Engineer: The target is a galectin from Anopheles.

Target sequence: MALMLPIFNPEMPCLGAILGGLQPGKKIIVQGTLTADRFNINLQYGPEVDPRDDTALHLSIRPGDRRIVRNTYVDQCWQDEERSGGCPISTGEPFTLEIRVKDTHYSIRFNDEKYCTFSHRMPFEMVNFIHLGAGASIDSVLETF

Starting antibody Fv: VH: QVQLQESGPGLVKPSETLSLTCTVSGFSISRHRWHWVRQAPGKGLEWLGVIDDDGYTYYNTPFTSRLTISVDTSKNQFSLKLSSVTAADTAVYYCARLDAATLDHWGQGTLVTVSS VL: EIVLTQSPDFQSVTPKEKVTITCRASQSIGLYVHWYQQKPDQSPKLLIKHTSTLESGIPSRFSGSGSGTDFTLTINSLEAEDAATYYCQQYYSRSWTFGQGTKLEIK

A model of the two together, with the target as the first chain:
Amino acid sequence: MALMLPIFNPEMPCLGAILGGLQPGKKIIVQGTLTADRFNINLQYGPEVDPRDDTALHLSIRPGDRRIVRNTYVDQCWQDEERSGGCPISTGEPFTLEIRVKDTHYSIRFNDEKYCTFSHRMPFEMVNFIHLGAGASIDSVLETF
Amino acid sequence: QVQLQESGPGLVKPSETLSLTCTVSGFSISRHRWHWVRQAPGKGLEWLGVIDDDGYTYYNTPFTSRLTISVDTSKNQFSLKLSSVTAADTAVYYCARLDAATLDHWGQGTLVTVSS
Amino acid sequence: EIVLTQSPDFQSVTPKEKVTITCRASQSIGLYVHWYQQKPDQSPKLLIKHTSTLESGIPSRFSGSGSGTDFTLTINSLEAEDAATYYCQQYYSRSWTFGQGTKLEIK
């Protein structure tokens, strides 16, 4: 069952609806604390997770591997991973993740520090759900300009 | 501790450009988003616009043709220019920092009077 | 433009009273409302964020509720220091707007 954004203190895993899709200047802000060595966030074309709907941005936060994997999921297939930049947050540490939608890419920040960009492989306008997997305790999920 | 302070001329002639600067201390201006809000005497708050750390700006609709917000990272300042002012632009002008989705720090405000 | 209409514009109040201020939006804005307090000659101060979340350091006598188009700020037991003007603000749209304000004065 999808929740309407903004979401506060949800049960995990959590599915949020992004009404009207994404547009340039939109930001998604996630605040929480990692509780495991893997936590996934997906900006999806639809609500399903098994099999997962097409995913315009997949973030797999892996502090144990010192890595955050970025990818897309299309027609039930993972595409090319982007893995550079290490992992700026740790298990047990509060974090703020910001995903900023730009005309050509997502700009991704952790704790007010620029982390990476991810070029659009799929139209951002079709993104209508955010799925937050197990592995974190979430205080808030916001959508704002 | 983050502090914001507005500065600029307190009197501006009609048809000229109102120009204000917000000086930020205790925090790098390159990290957050920065807003201008004004308040005409005895009236309510009016949002003017925002600039973020990559230079993206968005202005309230009535001001899109007259308002410019810019940042000078070397001085840790951001500024407001409002062209072609009239008496209706007389107001206290506030700068503010956006943290996540809230304006968490505000300047003290500066009164700008538009008068001949 | 999303218009926020507050009610009442002005209220003369007695300490210890329960005070309710409403904010009605011209379209549904979900939970995307903040409330500010402004005392004479001061900058606005954030009281309540995201409709109902109390900002750190704000007394528990303040609360917020609502969703969609109808929002409420409540002061459960008014104190003299609460004499101020209160503004709701929406951050749902790209262009932010404030309500016209509600002024509370002590009788």
């Amino acid at each position: 069952m999808a929740l309407m954004l903004p979401i506060f203190n949800p049960e995990m895993p959590c599915l949020g609806a992004i009404l009207g899709g994404l547009q340039p200047g939109k930001k998604i802000i996630v605040q929480g604390t990692l509780t495991a060595d893997r936590f996934n966030i997906n900006l999806q074309y639809g609500p399903e997770v098994d099999p997962r709907d097409d995913t315009a941005l997949h973030l797999s936060i892996r502090p144990g591997d010192r890595r955050i994997v970025r990818n897309t999921y299309v027609d039930q297939c993972w595409q090319d991973e982007e893995r550079s930049g290490g992992c700026p947050i740790s298990t047990g540490e509060p974090f703020t993740l910001e995903i900023r939608v730009k005309d050509t890419h997502y700009s991704i920040r952790f704790n007010d520090e620029k982390y990476c960009t991810f070029s659009h492989r799929m139209p951002f306008e079709m993104v209508n759900f955010i799925h937050l997997g197990a592995g974190a305790s979430i205080d808030s999920v916001l959508e704002t300009f | 501790q983050v502090q914001l302070q507005e500065s600029g001329p307190g009197l501006v002639k009609p048809s000229e450009t109102l120009s204000l600067t917000c000086t930020v201390s205790g925090f790098s201006i390159s990290r957050h988003r920065w807003h201008w809000v004004r308040q005409a005497p005895g009236k309510g708050l009016e949002w003017l616009g925002v600039i973020d750390d990559d230079g993206y700006t968005y202005y309230n609709t009535p001001f899109t043709s007259r308002l410019t917000i810019s940042v000078d990272t070397s001085k840790n300042q951001f500024s407001l220019k409002l062209s072609s002012v009239t008496a209706a632009d007389t107001a206290v002008y506030y700068c503010a920092r956006l943290d996540a989705a809230t304006l968490d720090h505000w300047g003290q405000g500066t009164l700008v009077t538009v008068s001949s | 433009e999303i218009v926020l209409t507050q009610s009442p514009d002005f209220q003369s109040v007695t300490p210890k009273e329960k005070v309710t201020i409403t904010c009605r939006a011209s379209q549904s804005i979900g939970l995307y409302v903040h409330w500010y307090q402004q005392k004479p000659d001061q900058s606005p101060k954030l009281l309540i964020k995201h409709t109902s979340t109390l900002e750190s350091g704000i007394p528990s006598r303040f609360s917020g509720s609502g969703s969609g188009t109808d929002f409420t700020l409540t002061i459960n037991s008014l104190e003299a220091e609460d004499a101020a003007t209160y503004y709701c603000q929406q951050y749902y749209s790209r262009s932010w707007t404030f309500g016209q304000g509600t002024k509370l004065e002590i009788k």

Analyst: All structures and binding outcomes here are computational estimates, and none has been measured.

Engineer: Numbering each chain sequentially, with HC for heavy, LC for light and no prefix for target residues, what do HC H32Y, D52Q, D53S and A100V do?

Analyst: The variant scores far below the start, our initial reference. Beforehand, HC H32 rests against D112, HC D52 grazes K27 and R100, HC D53 forms salt bridges with R100 and R109, and HC A100 meets I29. The variant cannot be placed reliably, so no single change can be blamed.

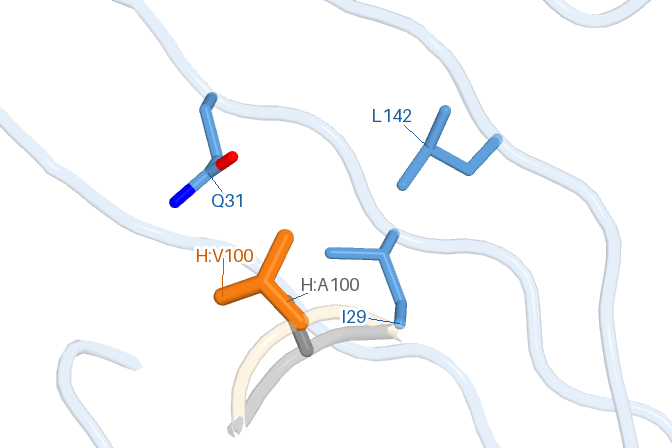
HC A100V overlaid on the reference pose near I29, Q31 and L142, with the old side chain gray, the new one orange and target residues blue. In every panel, a dashed line is a polar contact in that particular model; only those that persist from model to model count as bonds in the text.

Engineer: What about HC R31Q, R33N and A101S with LC S93L?

Analyst: They are predicted to weaken binding greatly. In the reference, HC R31 pairs with E113, and HC R33 lies against K27 and hydrogen-bonds to the F145 backbone; the other positions make only glancing contact. Glutamine cannot keep the salt bridge, which may contribute, but the new pose is uncertain.

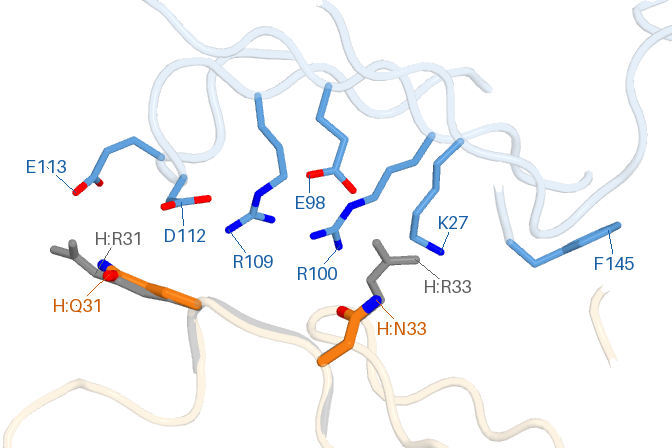
HC R33N and R31Q overlaid on the reference pose near K27, R100, E113 and F145.

Engineer: And HC D54K and Y56F with LC Y32I and R94H?

Analyst: This trial underperforms badly in silico, with no dependable pose. HC D54 originally pairs with K102, so lysine plausibly brings repulsion. The variant also gives up the LC Y32 ring against L5, P6 and E143, and the LC R94 side chain that reaches the P24 backbone and F145. HC Y56 has no consistent contact to lose.

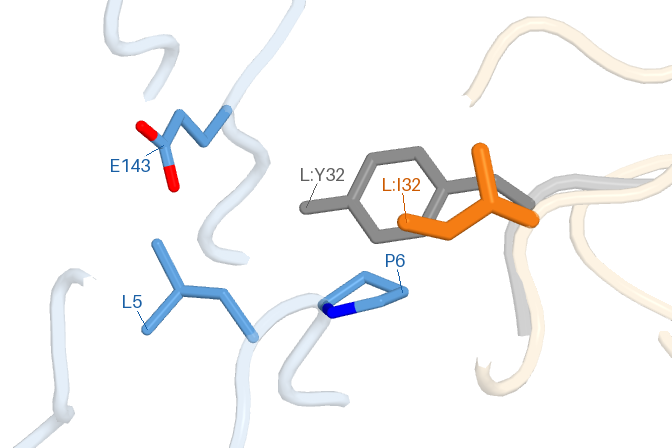
LC Y32I superimposed on the reference pose beside L5, P6 and E143.

Engineer: How does HC R31H fare with LC R94F?

Analyst: It is predicted to bind far more weakly. Mostly neutral histidine is a poor substitute for arginine opposite E113, and a phenylalanine side chain cannot hydrogen-bond to the P24 backbone. Either loss could matter, though without a trustworthy pose that remains inference.

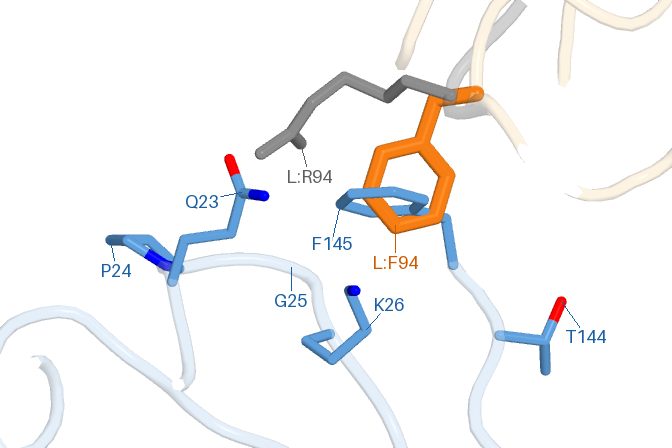
LC R94F overlaid on the reference pose near Q23, P24 and F145.

Engineer: Suppose both changes fall in CDR-L3, as LC Y91T and R94L.

Analyst: That pair scores far below the reference, and its placement is unresolved. Threonine may be too short to replace the LC Y91 ring against T144. Leucine could offer F145 a nonpolar surface, but lacks arginine's hydrogen-bond donors for P24.

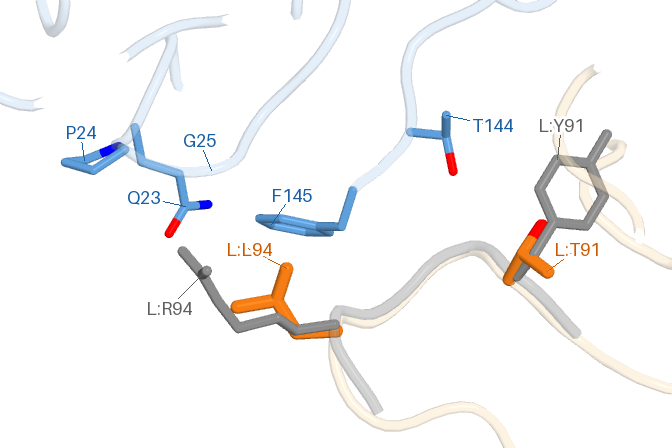
LC R94L and Y91T superimposed on the reference pose near P24, T144 and F145.

Engineer: What does HC D53S do alone, in CDR-H2?

Analyst: It is predicted to bind far more tightly and becomes the reference. Surprisingly, the salt bridges from this position to R100 and R109 vanish, and serine finds no steady partner. Instead, the backbones of HC S30 and HC R31 hydrogen-bond to R109 and R100 respectively, and HC R31 settles against D112, while HC A100 loosens from I29. The smaller residue may let CDR-H1 seat better. The first trial included this same change, so a losing combination can conceal a useful one.

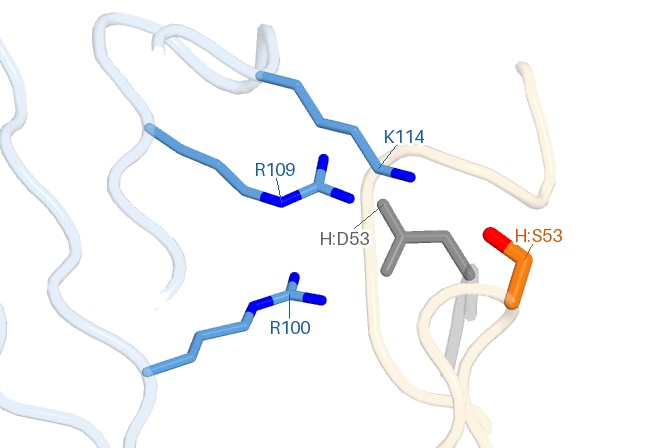
HC D53S with target residues R100, R109 and K114.

Engineer: From there, what about HC D52S with LC Y32V?

Analyst: Predicted binding weakens sharply. In the new reference, HC D52 forms a salt bridge with R100, while LC Y32 covers L5 and P6 and hydrogen-bonds to E143. Serine removes the charge, and valine the ring and hydroxyl. No reliable pose emerges to suggest which matters more.

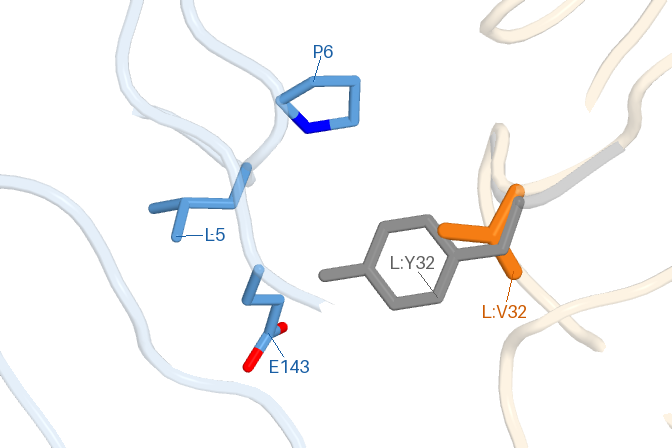
LC Y32V overlaid on the reference pose beside L5, P6 and E143.

Engineer: How about HC S30K, Y56R and L98W with LC R94K?

Analyst: The set scores far below the reference and has no convincing pose. HC S30 sits by R109 and HC Y56 against G25, so added positive charge may be unwelcome near this basic surface. Tryptophan could crowd the spot where HC L98 brushes K27 and F145, and lysine may not reproduce the hydrogen bonds from LC R94 to Q23 and P24.

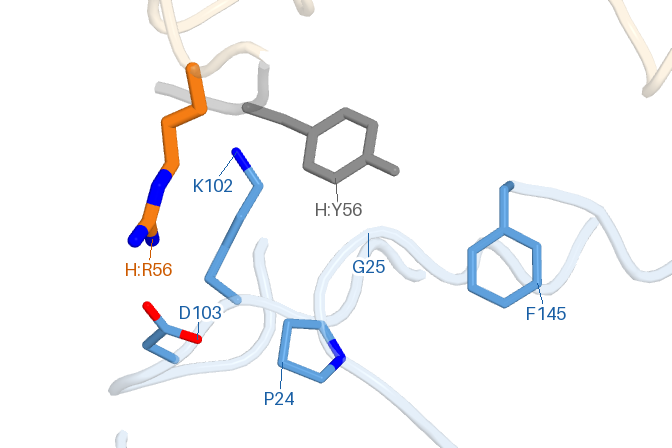
HC Y56R superimposed on the reference pose near P24, G25 and K102.

Engineer: What happens with HC R33D in CDR-H1 and LC H50F in CDR-L2?

Analyst: The pair outperforms the reference in silico, and both changes carry forward. HC R33 holds a positive charge close to R100 and K102, whereas aspartate forms salt bridges with K27 and R100. HC S53 now hydrogen-bonds to R100 and R109 in place of the CDR-H1 backbone. LC F50 touches P6, F8 and L142 just as histidine does, making the charge reversal the likelier explanation.

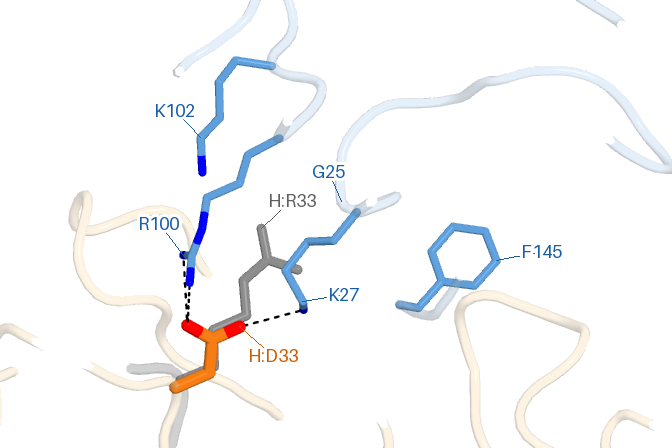
HC R33D with target residues G25, K27, R100 and K102.

Engineer: And HC D33M, D52E and Y56H together with LC Y92F?

Analyst: That variant is predicted to bind much more weakly. HC M33 still touches K27 but cannot form salt bridges, and HC H56 loses tyrosine's hold on P24 and G25. HC E52 adds a bridge to K27, apparently without compensating, and LC F92 stays peripheral. HC R31 also loses its bridge to D112, so the cost may be shared.

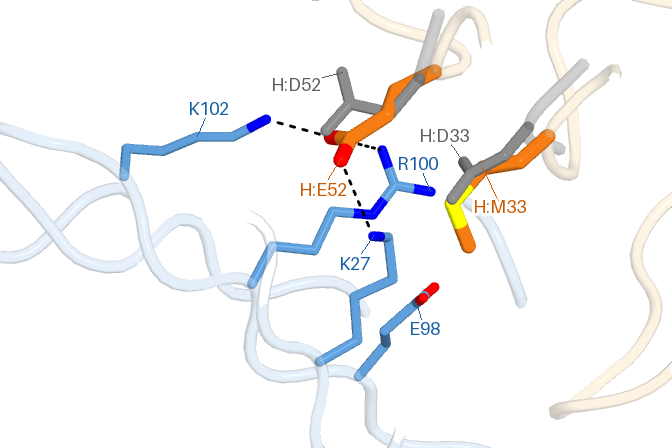
HC D52E and D33M with target residues K27, R100 and K102.

Engineer: What does HC A100V do by itself, in CDR-H3?

Analyst: It scores level with the reference and is not kept. Alanine only skims I29 and L142, while the larger valine rests against I29. HC R31 loses its packing against D112, however, which may offset the added nonpolar contact.

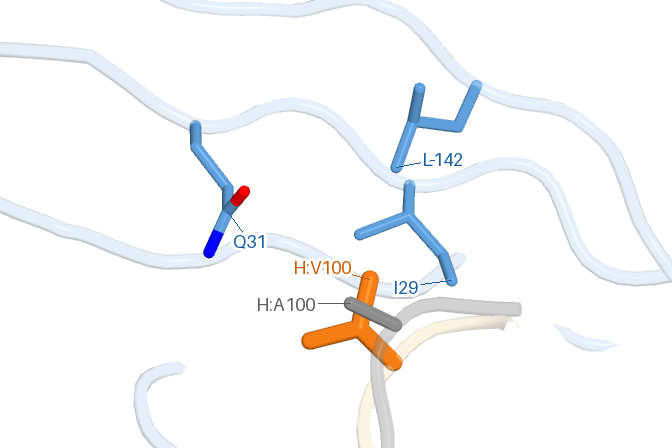
HC A100V with target residues I29, Q31 and L142.

Engineer: What if HC S53D restores the original aspartate?

Analyst: Predicted binding is essentially unchanged, so serine stays. Aspartate trades serine's hydrogen bonds for salt bridges with R100, K102 and R109, but HC D52 loses its bridge to R100 and HC D54 its hydrogen bond to S107. Neighbouring acids may compete for the same partners. Serine's earlier advantage seems to depend on the surrounding sequence.

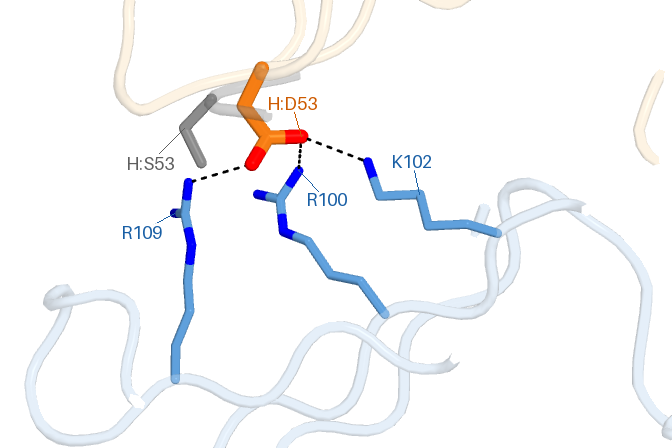
HC S53D with target residues R100, K102 and R109.

Engineer: How do HC R31W, D52Q and D54S fare with LC R94N?

Analyst: They underperform heavily in silico, leaving the pose undetermined. In the reference, HC R31 pairs with D112 and E113, HC D52 with R100 and K102, and HC D54 with K102, R109 and K114. Neutralizing them all probably dismantles much of the charge matching, and asparagine may fall short of P24 and F145.

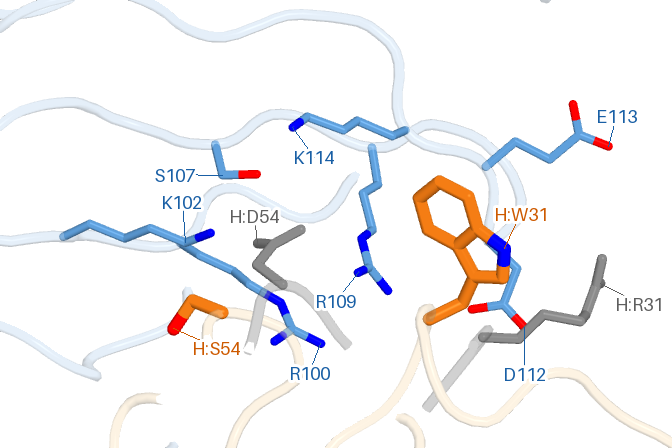
HC R31W and D54S with target residues K102, R109, D112, E113 and K114.

Engineer: And reverting LC F50H alone?

Analyst: It scores about the same, and the reference keeps phenylalanine. Histidine still lies against F8 and L142 but loses P6, while HC Y58 picks up P24 and G25. Either ring appears adequate, which supports HC R33D as the source of the earlier paired gain.

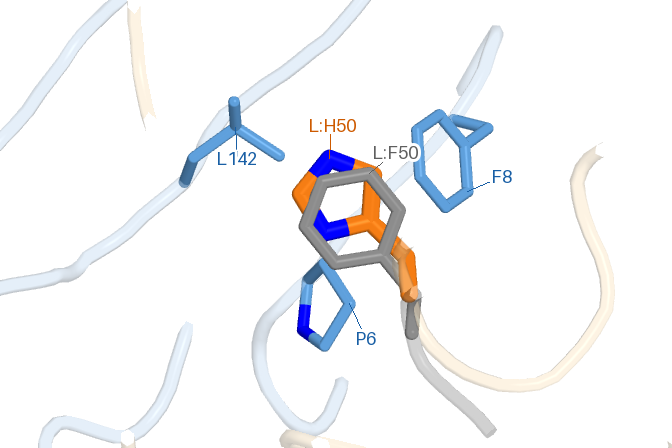
LC F50H with target residues P6, F8 and L142.

Engineer: What about HC S30E in CDR-H1?

Analyst: It makes no appreciable difference to predicted binding and is not adopted. Serine and glutamate both merely graze R109. An acid near an arginine does not necessarily form a salt bridge.

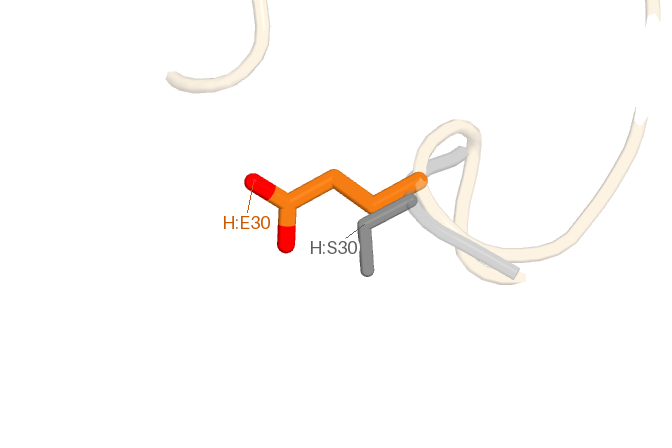
HC S30E, with no target residue close enough to be drawn.

Engineer: What comes of HC L98E and A100V with LC G30I and F50H?

Analyst: Together they are predicted to strengthen binding, and this becomes the reference. In CDR-H3, HC E98 forms a salt bridge with K27, which leucine hardly reaches, and HC V100 fits against I29 and Q31. In CDR-L1, LC I30 meets M4, where glycine has no steady contact. LC H50 keeps only F8, and HC R31 exchanges its D112 bridge for a hydrogen bond to the N111 backbone. The valine and histidine changes are each neutral alone, pointing to the glutamate, the isoleucine or a combined effect.

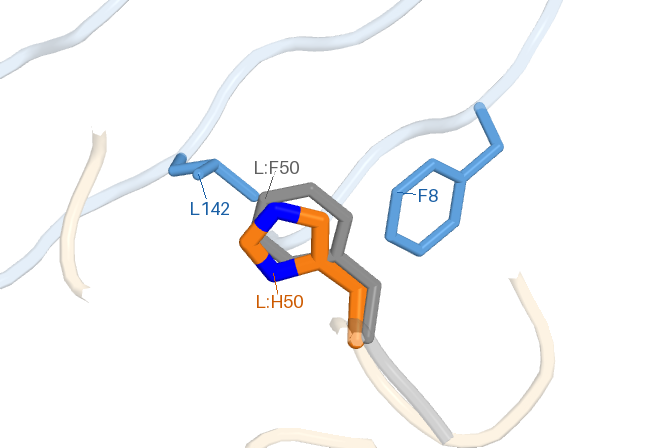
LC F50H near F8 and L142, with the previous binder overlaid on the new pose.

Engineer: On that background, what do HC R31W and D54S do?

Analyst: The variant scores below the reference and is set aside. Tryptophan spreads over D112, E113 and K114, but gives up arginine's salt bridge to E113 and hydrogen bond to N111. Serine loses the bridges to K102 and K114. Extra packing apparently cannot replace these charge pairs, although the two changes are not separated.

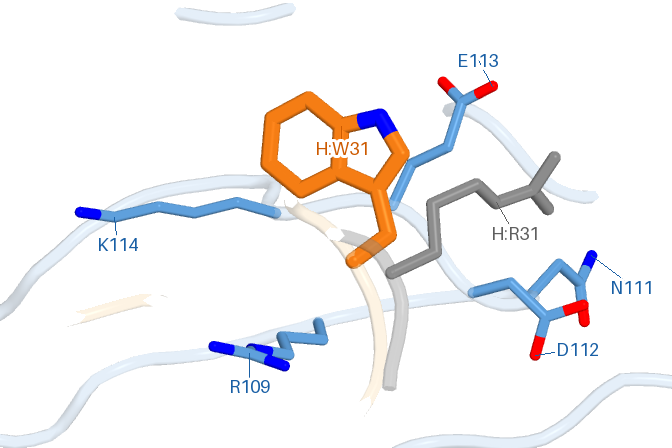
HC R31W with target residues R109, N111, D112, E113 and K114.

Engineer: Which design ranks highest overall?

Analyst: The one carrying HC R33D, D53S, L98E and A100V with LC G30I, which is predicted to bind far more tightly than the start.

Its sequence: VH: QVQLQESGPGLVKPSETLSLTCTVSGFSISRHDWHWVRQAPGKGLEWLGVIDSDGYTYYNTPFTSRLTISVDTSKNQFSLKLSSVTAADTAVYYCAREDVATLDHWGQGTLVTVSS VL: EIVLTQSPDFQSVTPKEKVTITCRASQSIILYVHWYQQKPDQSPKLLIKHTSTLESGIPSRFSGSGSGTDFTLTINSLEAEDAATYYCQQYYSRSWTFGQGTKLEIK

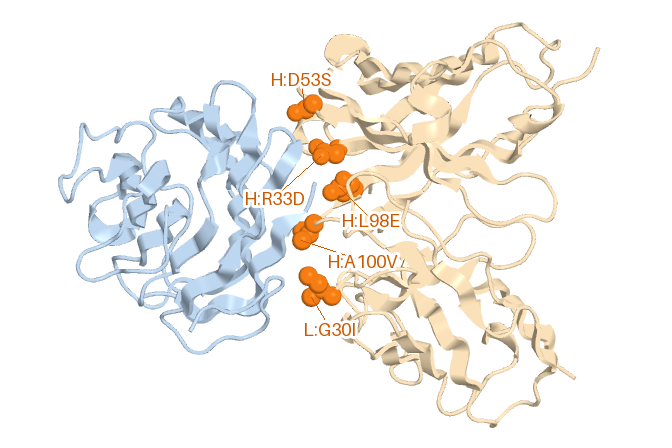
The whole final complex, with the target pale blue, the binder pale orange and side chains that differ from the start as orange spheres.

Engineer: So what does this target want from a binder?

Analyst: The predictions favor acids facing its basic strands: HC D33 for K27 and R100, HC E98 for K27, HC D52 for K102, and HC D54 for K102 and K114. Among them, small neutral HC S53 does as well as aspartate or much better, depending on context. Positive charge suits HC R31, opposite E113.

Around that network, they favor nonpolar or aromatic surfaces: HC V100 at I29, LC I30 at M4, LC L31 and Y32 at P6, LC H50 or F50 at F8, and LC Y91 at T144. LC R94 holds the P24 backbone and F145.

They argue against adding positive charge near the basic patch, stripping several charge pairs together, or replacing LC Y32 or R94, though those warnings all rest on combined changes. The clearest individual evidence supports HC D53S in the starting background and, indirectly, HC R33D.